The target was a putative haloacid reductase-like hydrolase.

Target sequence: MTQVDEAESQKKFEKTIFAIDFDGTIVENDFPYIGKPNEGAIEVLQELKKVGIKLILLTMRSEDKLHEAVVYCNKNNVDFWGINENPEQEKWSNSPKVYASIYVDDAGIGIPLKMGSNGKPCVDWVKLREILVQWEVLPPKEEGDGTKTFDIK

Starting binder: SKEKEEKINRKFIRRMMMLVRILETYIRESKEEGDSEEQFEKDYKRMSKRLLKLAIKALKERIEELANQ

Predicted starting complex, target first:
Amino acid sequence: MTQVDEAESQKKFEKTIFAIDFDGTIVENDFPYIGKPNEGAIEVLQELKKVGIKLILLTMRSEDKLHEAVVYCNKNNVDFWGINENPEQEKWSNSPKVYASIYVDDAGIGIPLKMGSNGKPCVDWVKLREILVQWEVLPPKEEGDGTKTFDIK
Amino acid sequence: SKEKEEKINRKFIRRMMMLVRILETYIRESKEEGDSEEQFEKDYKRMSKRLLKLAIKALKERIEELANQ
Repeated sequence: MTQVDEAESQKKFEKTIFAIDFDGTIVENDFPYIGKPNEGAIEVLQELKKVGIKLILLTMRSEDKLHEAVVYCNKNNVDFWGINENPEQEKWSNSPKVYASIYVDDAGIGIPLKMGSNGKPCVDWVKLREILVQWEVLPPKEEGDGTKTFDIK
Repeated sequence: SKEKEEKINRKFIRRMMMLVRILETYIRESKEEGDSEEQFEKDYKRMSKRLLKLAIKALKERIEELANQ
């Protein structure tokens, strides 16, 4: 099952781009250090890539701190199609705004938040994943099915 | 035009330099953290393949832009 619709999902989302912030989003905000892993972030990002969504890392980090964030994600099997840029945007726009279909940032109004271990809010990826399932971007989680999977007549 | 070509070249160079810096950062952190040889080899191969793929894509796009001029 897990690979059954992978090729079809990739076709559906091949033009979909998510721009993802780093501090307060992928990890708890402890800038300039890399904070604690934010529960669910890496896993959901891996799922988004698997369904064909392009990922942009969109962060205020620069220079060495930017490279450290990229390495952290790469070590966790998350790679980005663009880093603080949309690599195809100049073909159709000169806007300095980085274009994406969706922006995921703990500063975004309306994004699900939870309290990080350091007293700063961070993205609640468990709740965010539920929204992505409602949007039919991601399938229901297989392990979640195992904890609460029952046919109710 | 020359201005458009110079802008494209600067962007290409920035991308290449960023890929190099990312790999350098990985190597430095692996040494500092004492990663096992097996873990280093696995991650390095994965990262260098990804970086090469990005470099090839950027080069192909640059070539296409020149061909359309």

All structures here were modelled, and the effects on binding were predicted from them rather than measured.

## Mutant 1

Met18, on the binder's first helix, lay against target Ile83. Following mutation of Met18 to Lys, predicted binding was greatly reduced relative to the start. No reliable bound arrangement emerged, plausibly because a charged amine is costly to bury against a hydrophobic side chain.

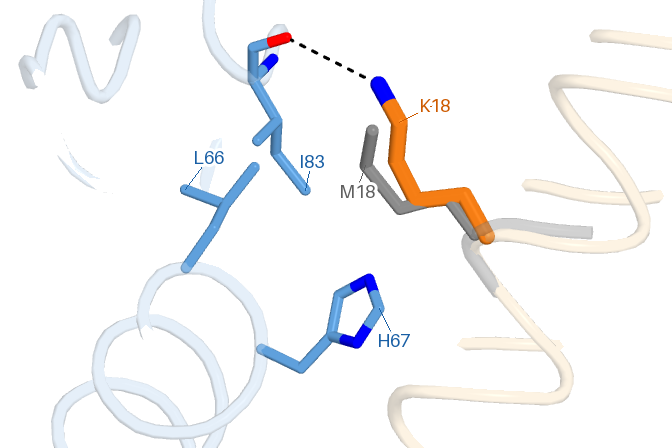
Met18 to Lys near target Leu66, His67 and Ile83, with the old side chain gray, the new one orange and target residues blue. These views use one predicted model apiece and draw its polar contacts as dashes; the description keeps to bonds found in a majority of the models.

## Mutant 2

This mutant combined Arg21 to Glu, Thr25 to Lys and Asp43 to Asn. On the first helix, Arg21 had touched target His67, and Thr25 target His67, Glu68 and Val71; Asp43, on the second, had no consistent partner. Predicted binding came out far weaker than for the running best. The binder's placement was uncertain, and no single mutation could be blamed.

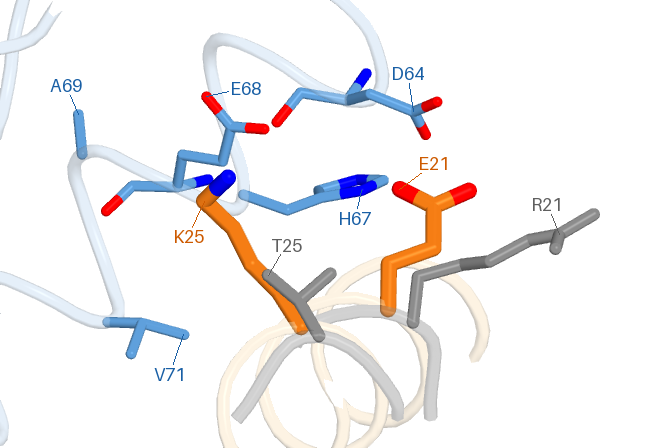
Thr25 to Lys and Arg21 to Glu, overlaid on the earlier pose near target His67, Glu68 and Val71.

## Mutant 3

Met47, on the second helix, rested on target Asn74. With Met47 to Leu, the binder was predicted to hold the target less firmly. The complex was poorly defined, so any reason is tentative: branched leucine may have fitted this version of the interface less easily than flexible methionine.

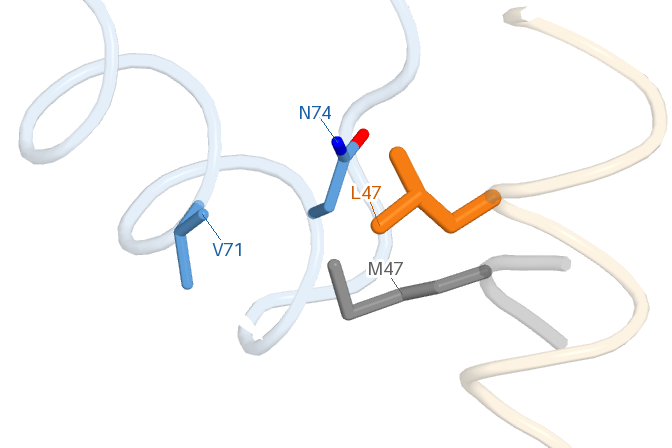
Met47 to Leu beside target Val71 and Asn74.

## Mutant 4

Leu54, on the second helix, made no lasting contact with the target. Following Leu54 to Phe, computed binding was essentially unaltered. The ring found no regular partner either, suggesting that its extra hydrophobic surface went unused.

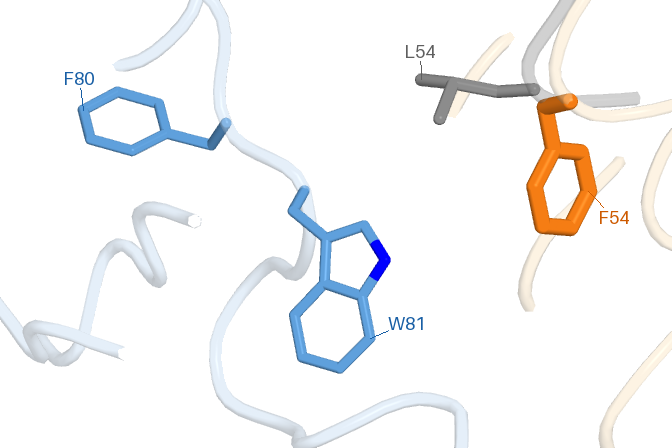
Leu54 to Phe near target Phe80 and Trp81.

## Mutant 5

Arg50, on the second helix, leaned on Asp79 in a target loop. With Arg50 to Tyr, predicted binding came out far stronger, and this became the running best.

Tyrosine packed against target Asp79 and Phe80 and hydrogen-bonded to the Phe80 backbone. A rigid ring with a polar tip probably suited this loop, covering surface while satisfying an exposed backbone group. Binder Arg46, Met47 and Lys57 also gained packing on target Asn74, Val71 and Pro87, respectively, while binder Lys11 stopped packing against target Glu90.

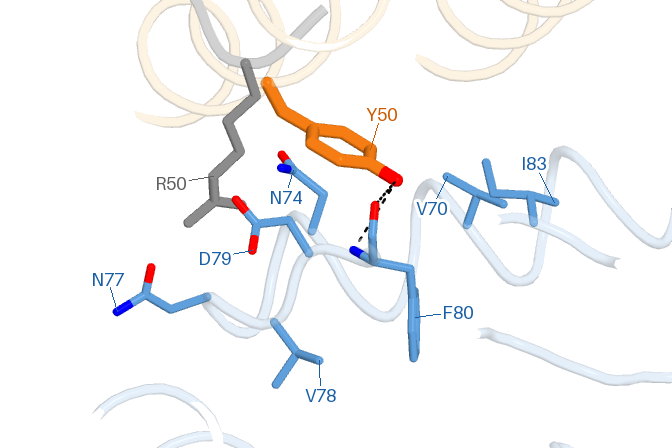
Arg50 to Tyr among target Val70, Asn74, Asp79 and Phe80.

## Mutant 6

With Tyr50 in place, binder Leu54 grazed target Phe80, Trp81 and Ile83. With Leu54 to Phe in this background, the modelled binder held the target much less firmly. The ring only brushed target Trp81, and binder Tyr50 gained contact with target Val70. Those small shifts do not explain the loss, though the ring may have crowded Tyr50, one helical turn away.

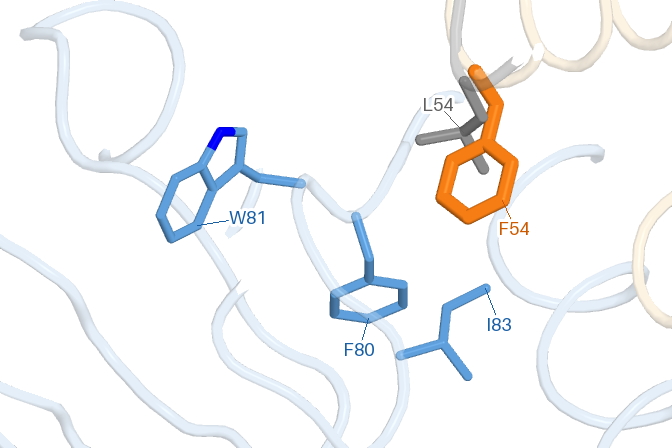
Leu54 to Phe near target Phe80, Trp81 and Ile83.

## Mutant 7

Tyr26, on the first helix, sat against Val71 and Lys75 of a target helix. Following Tyr26 to Phe, predicted binding was enhanced, and the mutation was carried forward.

The ring kept the same partners, and binder Lys57 gained a hydrogen bond to the backbone of target Trp81. Valine and the hydrocarbon stem of lysine offer a nonpolar surface, so dropping the hydroxyl may have spared the cost of stripping water from it.

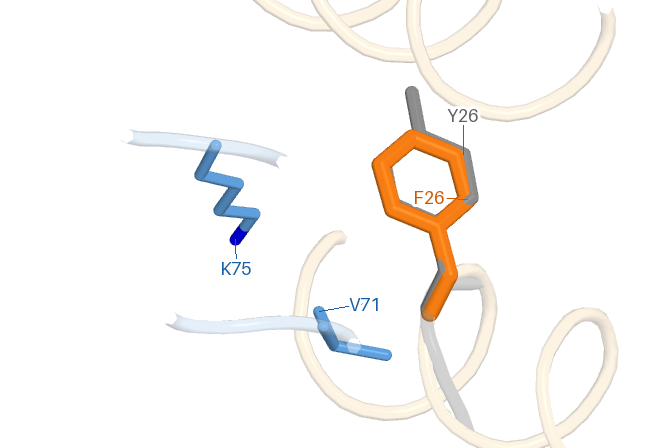
Tyr26 to Phe against target Val71 and Lys75.

## Mutant 8

Binder Tyr50 covered target Asp79 and Phe80 and bonded to the latter's backbone. With Tyr50 to Glu, computed binding came out weaker than for the running best. Glutamate still touched target Asp79 but lost Phe80. Repulsion between the carboxylates probably added to the cost of losing the ring and its hydrogen bond.

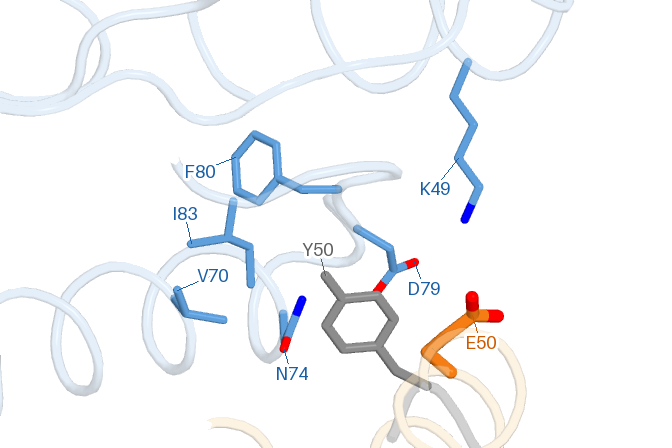
Tyr50 to Glu near target Lys49, Asp79 and Phe80.

## Mutant 9

Three second-helix mutations came together: Met47 to Leu, Lys57 to Gln and Glu61 to Ile. Met47 had touched target Val71 and Asn74, Lys57 had bonded to the target's Trp81 backbone, and Glu61 had skimmed target Pro87. The binder was predicted to hold the target more firmly, and all three were kept.

Leu47 retained packing and a backbone hydrogen bond with target Asn74 but lost Val71. Gln57 preserved the bond to target Trp81, and both it and Ile61 packed against target Pro87. Uncharged side chains may suit that nonpolar proline ring. Leu47 alone had fared worse in the starting design, so it may have been a passenger, but the contributions were not separated.

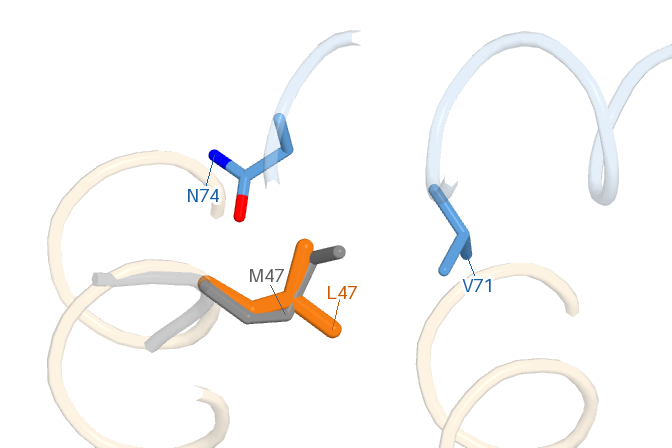
Met47 to Leu next to target Val71 and Asn74.

## Mutant 10

Lys11, on the first helix, lay against target Glu90 and formed a salt bridge with it. Following Lys11 to Phe, predicted binding was reduced. The ring settled on target Glu85 and Pro87 instead, and that packing apparently did not repay the lost charge pair.

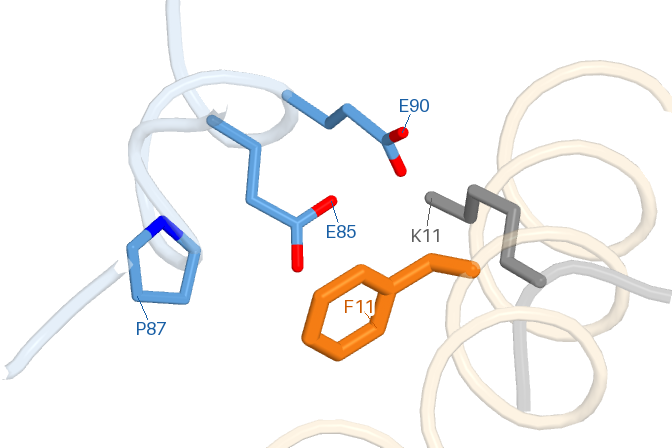
Lys11 to Phe among target Glu85, Pro87 and Glu90.

## Mutant 11

Here the mutations were Arg15 to Glu, Phe26 to Ile and Leu47 to Asn. Arg15 had formed a salt bridge with target Glu85, Phe26 had covered target Val71 and Lys75, and Leu47 had met target Asn74. Modelled binding came out far weaker than for the running best, with no dependable placement. Charge reversal and reduced hydrophobic packing could both have contributed.

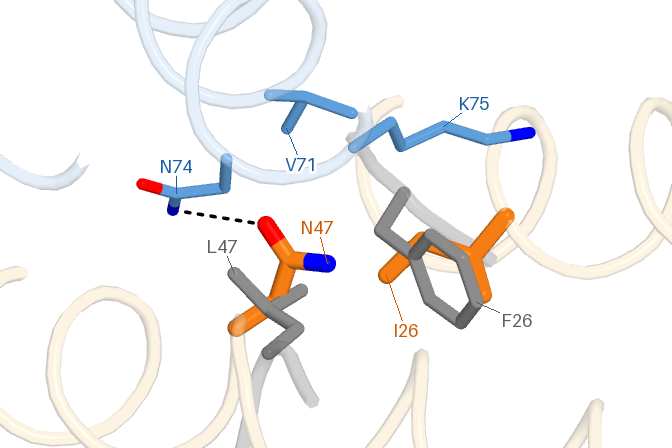
Leu47 to Asn and Phe26 to Ile near target Val71, Asn74 and Lys75.

## Mutant 12

Arg15 to His, Arg21 to His and Tyr50 to His replaced the partners of target Glu85, His67 and the Asp79–Phe80 stretch, respectively. With these, the binder was expected to hold the target less firmly.

His15 scarcely reached target Glu85, while His21 stayed on target His67. His50 kept the bond to the target's Phe80 backbone but packed only against Asp79. The lost salt bridge and the smaller ring at position 50 were both plausible causes.

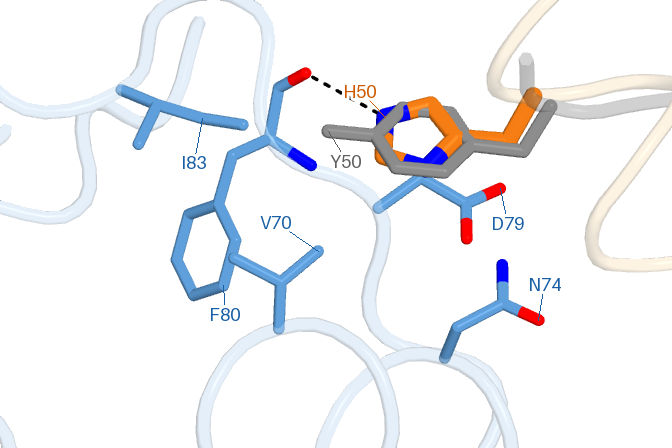
Tyr50 to His near target Asp79 and Phe80.

## Mutant 13

This mutant carried Met18 to Asp, Glu29 to His and Tyr50 to Phe. Met18 had touched target Ile83, Glu29 had sat near the like-charged target Glu68, and Tyr50 had bonded to the target's Phe80 backbone. Following these mutations, predicted binding was reduced.

Asp18 hydrogen-bonded to target His67, and His29 to target Glu68. Phe50 packed against target Val70, Asp79 and Phe80 but lacked the backbone bond. That loss, or placing a charge near target Ile83, may have outweighed the new bonds.

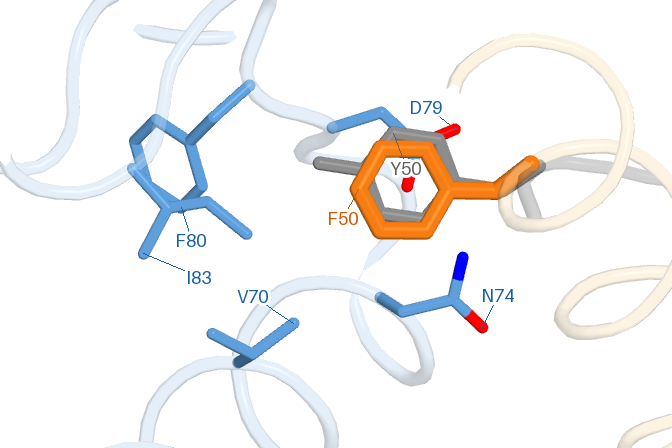
Tyr50 to Phe near target Val70, Asp79 and Phe80.

## Mutant 14

Binder Thr25 rested on target His67 and Glu68. With Thr25 to Arg, computed binding came out about equal to the running best. Arginine kept that packing and added salt bridges to target Asp64 and Glu68, but also approached target Lys65. Repulsion there, along with the cost of ordering a long side chain, may have cancelled any gain.

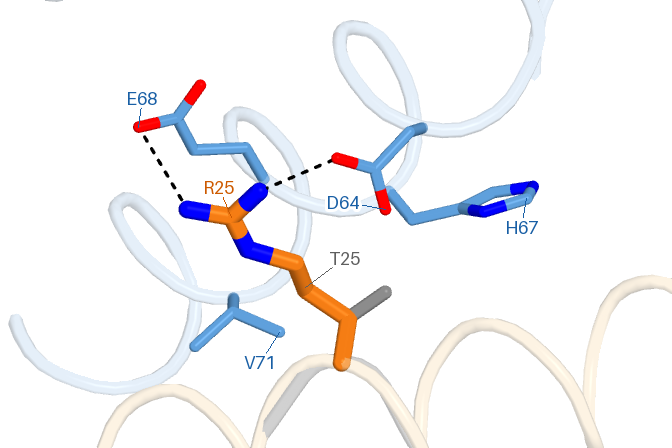
Thr25 to Arg near target Asp64, His67 and Glu68.

## Mutant 15

Glu65, late in the binder's second helix, sat close to the likewise negative target Glu90. With Glu65 to Gln, the modelled binder held the target about as firmly. A hydrogen bond replaced the like-charge pairing, but water may have screened both interactions enough to make them minor.

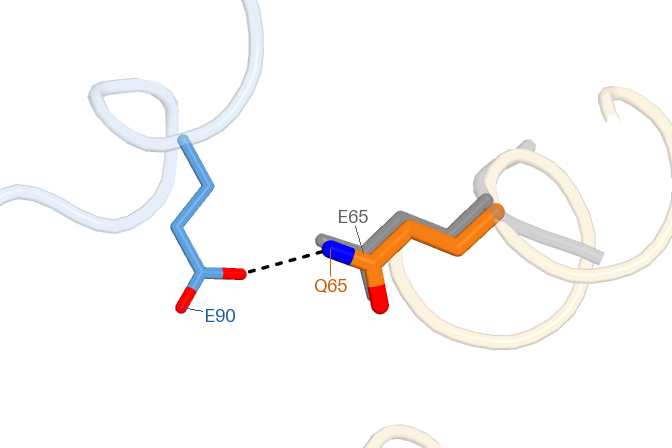
Glu65 to Gln beside target Glu90.

## Mutant 16

Arg46, on the second helix, hydrogen-bonded to target Asn74 and Asn77 and formed a salt bridge with target Asp79, though it lay near the target's positive Lys49. Following Arg46 to Leu, predicted binding was essentially unaltered. Leucine simply packed against target Asn74 and Lys75. That packing and relief from repulsion perhaps balanced the lost polar bonds.

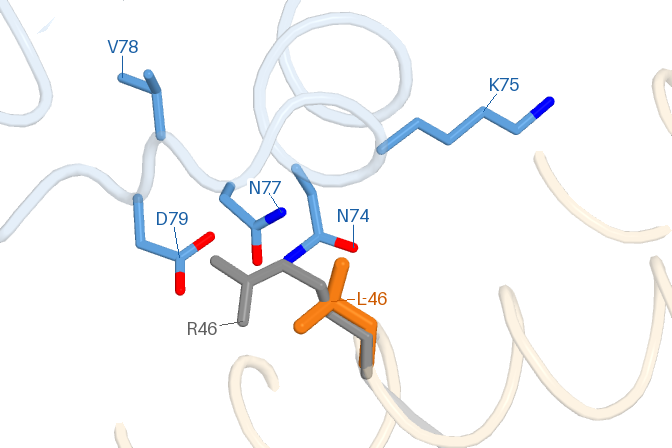
Arg46 to Leu among target Asn74, Lys75, Asn77 and Asp79.

## Mutant 17

Binder Met18 still lay against target Ile83. With Met18 to Val, predicted binding came out roughly level with the running best. Valine lost that contact and only grazed target His67. This suggested that the earlier lysine result owed more to introducing a charge than to losing methionine's reach.

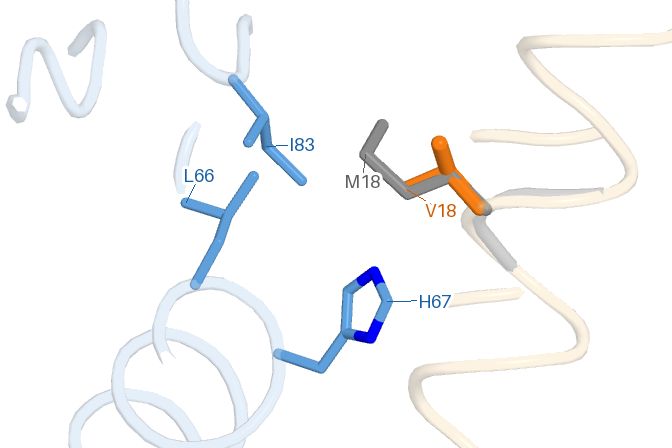
Met18 to Val near target Leu66, His67 and Ile83.

## Mutant 18

Ile22 to His came with Arg46 to Ser and Leu47 to Glu. Ile22 had sat on target His67 and Val70, while Arg46 and Leu47 both engaged target Asn74. The binder was predicted to hold the target far less firmly, and it found no well-defined position. Making the hydrophobic positions 22 and 47 polar was a plausible cause, although neither mutation was tested alone.

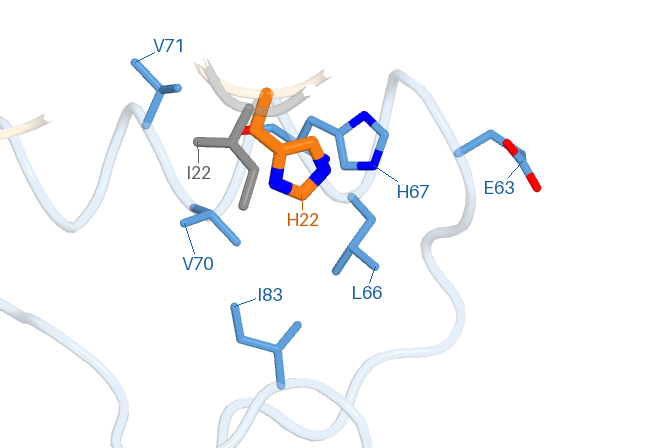
Ile22 to His, overlaid on the earlier pose near target His67, Val70 and Ile83.

## Mutant 19

Glu29, on the first helix, lay close to the matching charge of target Glu68. Following Glu29 to Pro, computed binding was reduced. Proline had no stable target partner, and binder Arg46 lost its hydrogen bond to target Asn77. Lacking a backbone NH, proline probably disturbed the helix enough to outweigh any relief from repulsion.

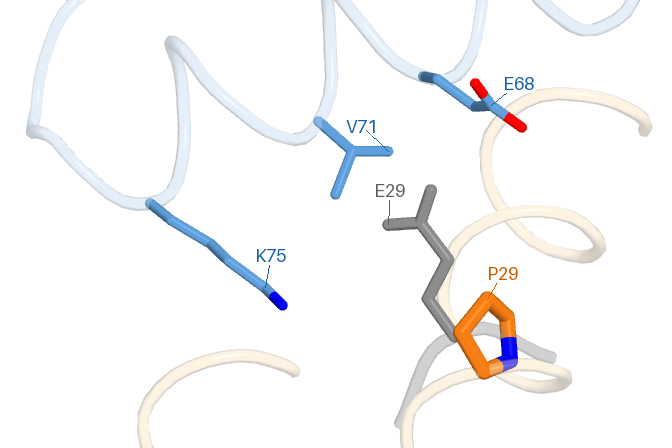
Glu29 to Pro near target Glu68, Val71 and Lys75.

## The design and its interface

Mutant 9 was the overall best, with predicted binding far stronger than the start. It carried Tyr26 to Phe, Met47 to Leu, Arg50 to Tyr, Lys57 to Gln and Glu61 to Ile.

Final sequence: SKEKEEKINRKFIRRMMMLVRILETFIRESKEEGDSEEQFEKDYKRLSKYLLKLAIQALKIRIEELANQ

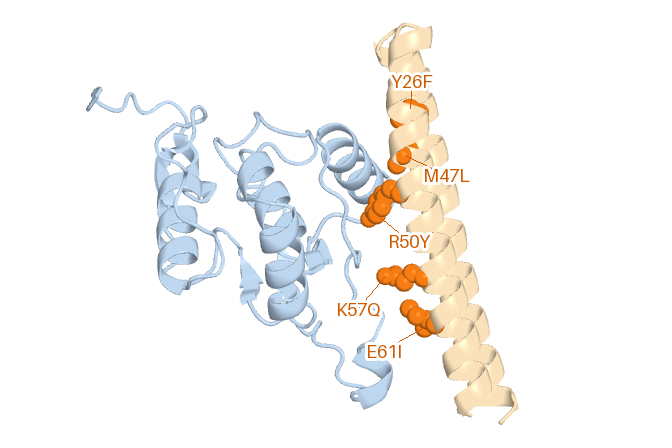
The final complex, with the target pale blue, the binder pale orange and side chains that differ from the start as orange spheres.

The predictions most clearly favored tyrosine at binder position 50, packing on target Asp79 and Phe80 and hydrogen-bonding to the loop backbone. Along the target helix they favored nonpolar side chains: Phe26 on target Val71 and Lys75 and, on less direct evidence, Ile22 on target His67 and Val70. Position 18 accepted either methionine or valine. Leu47 by target Asn74, with Gln57 and Ile61 around target Pro87, was favored as a set. Positive residues suited target Glu90 and probably Glu85, through binder Lys11 and Arg15, whereas extra polar bonds from positions 25 and 65 brought no clear predicted gain.

The predictions argued against lysine at binder position 18, glutamate at 50, phenylalanine at 11, proline at 29, and phenylalanine at 54 once Tyr50 was present. Combined mutants also cautioned against polar replacements at 22 and 47.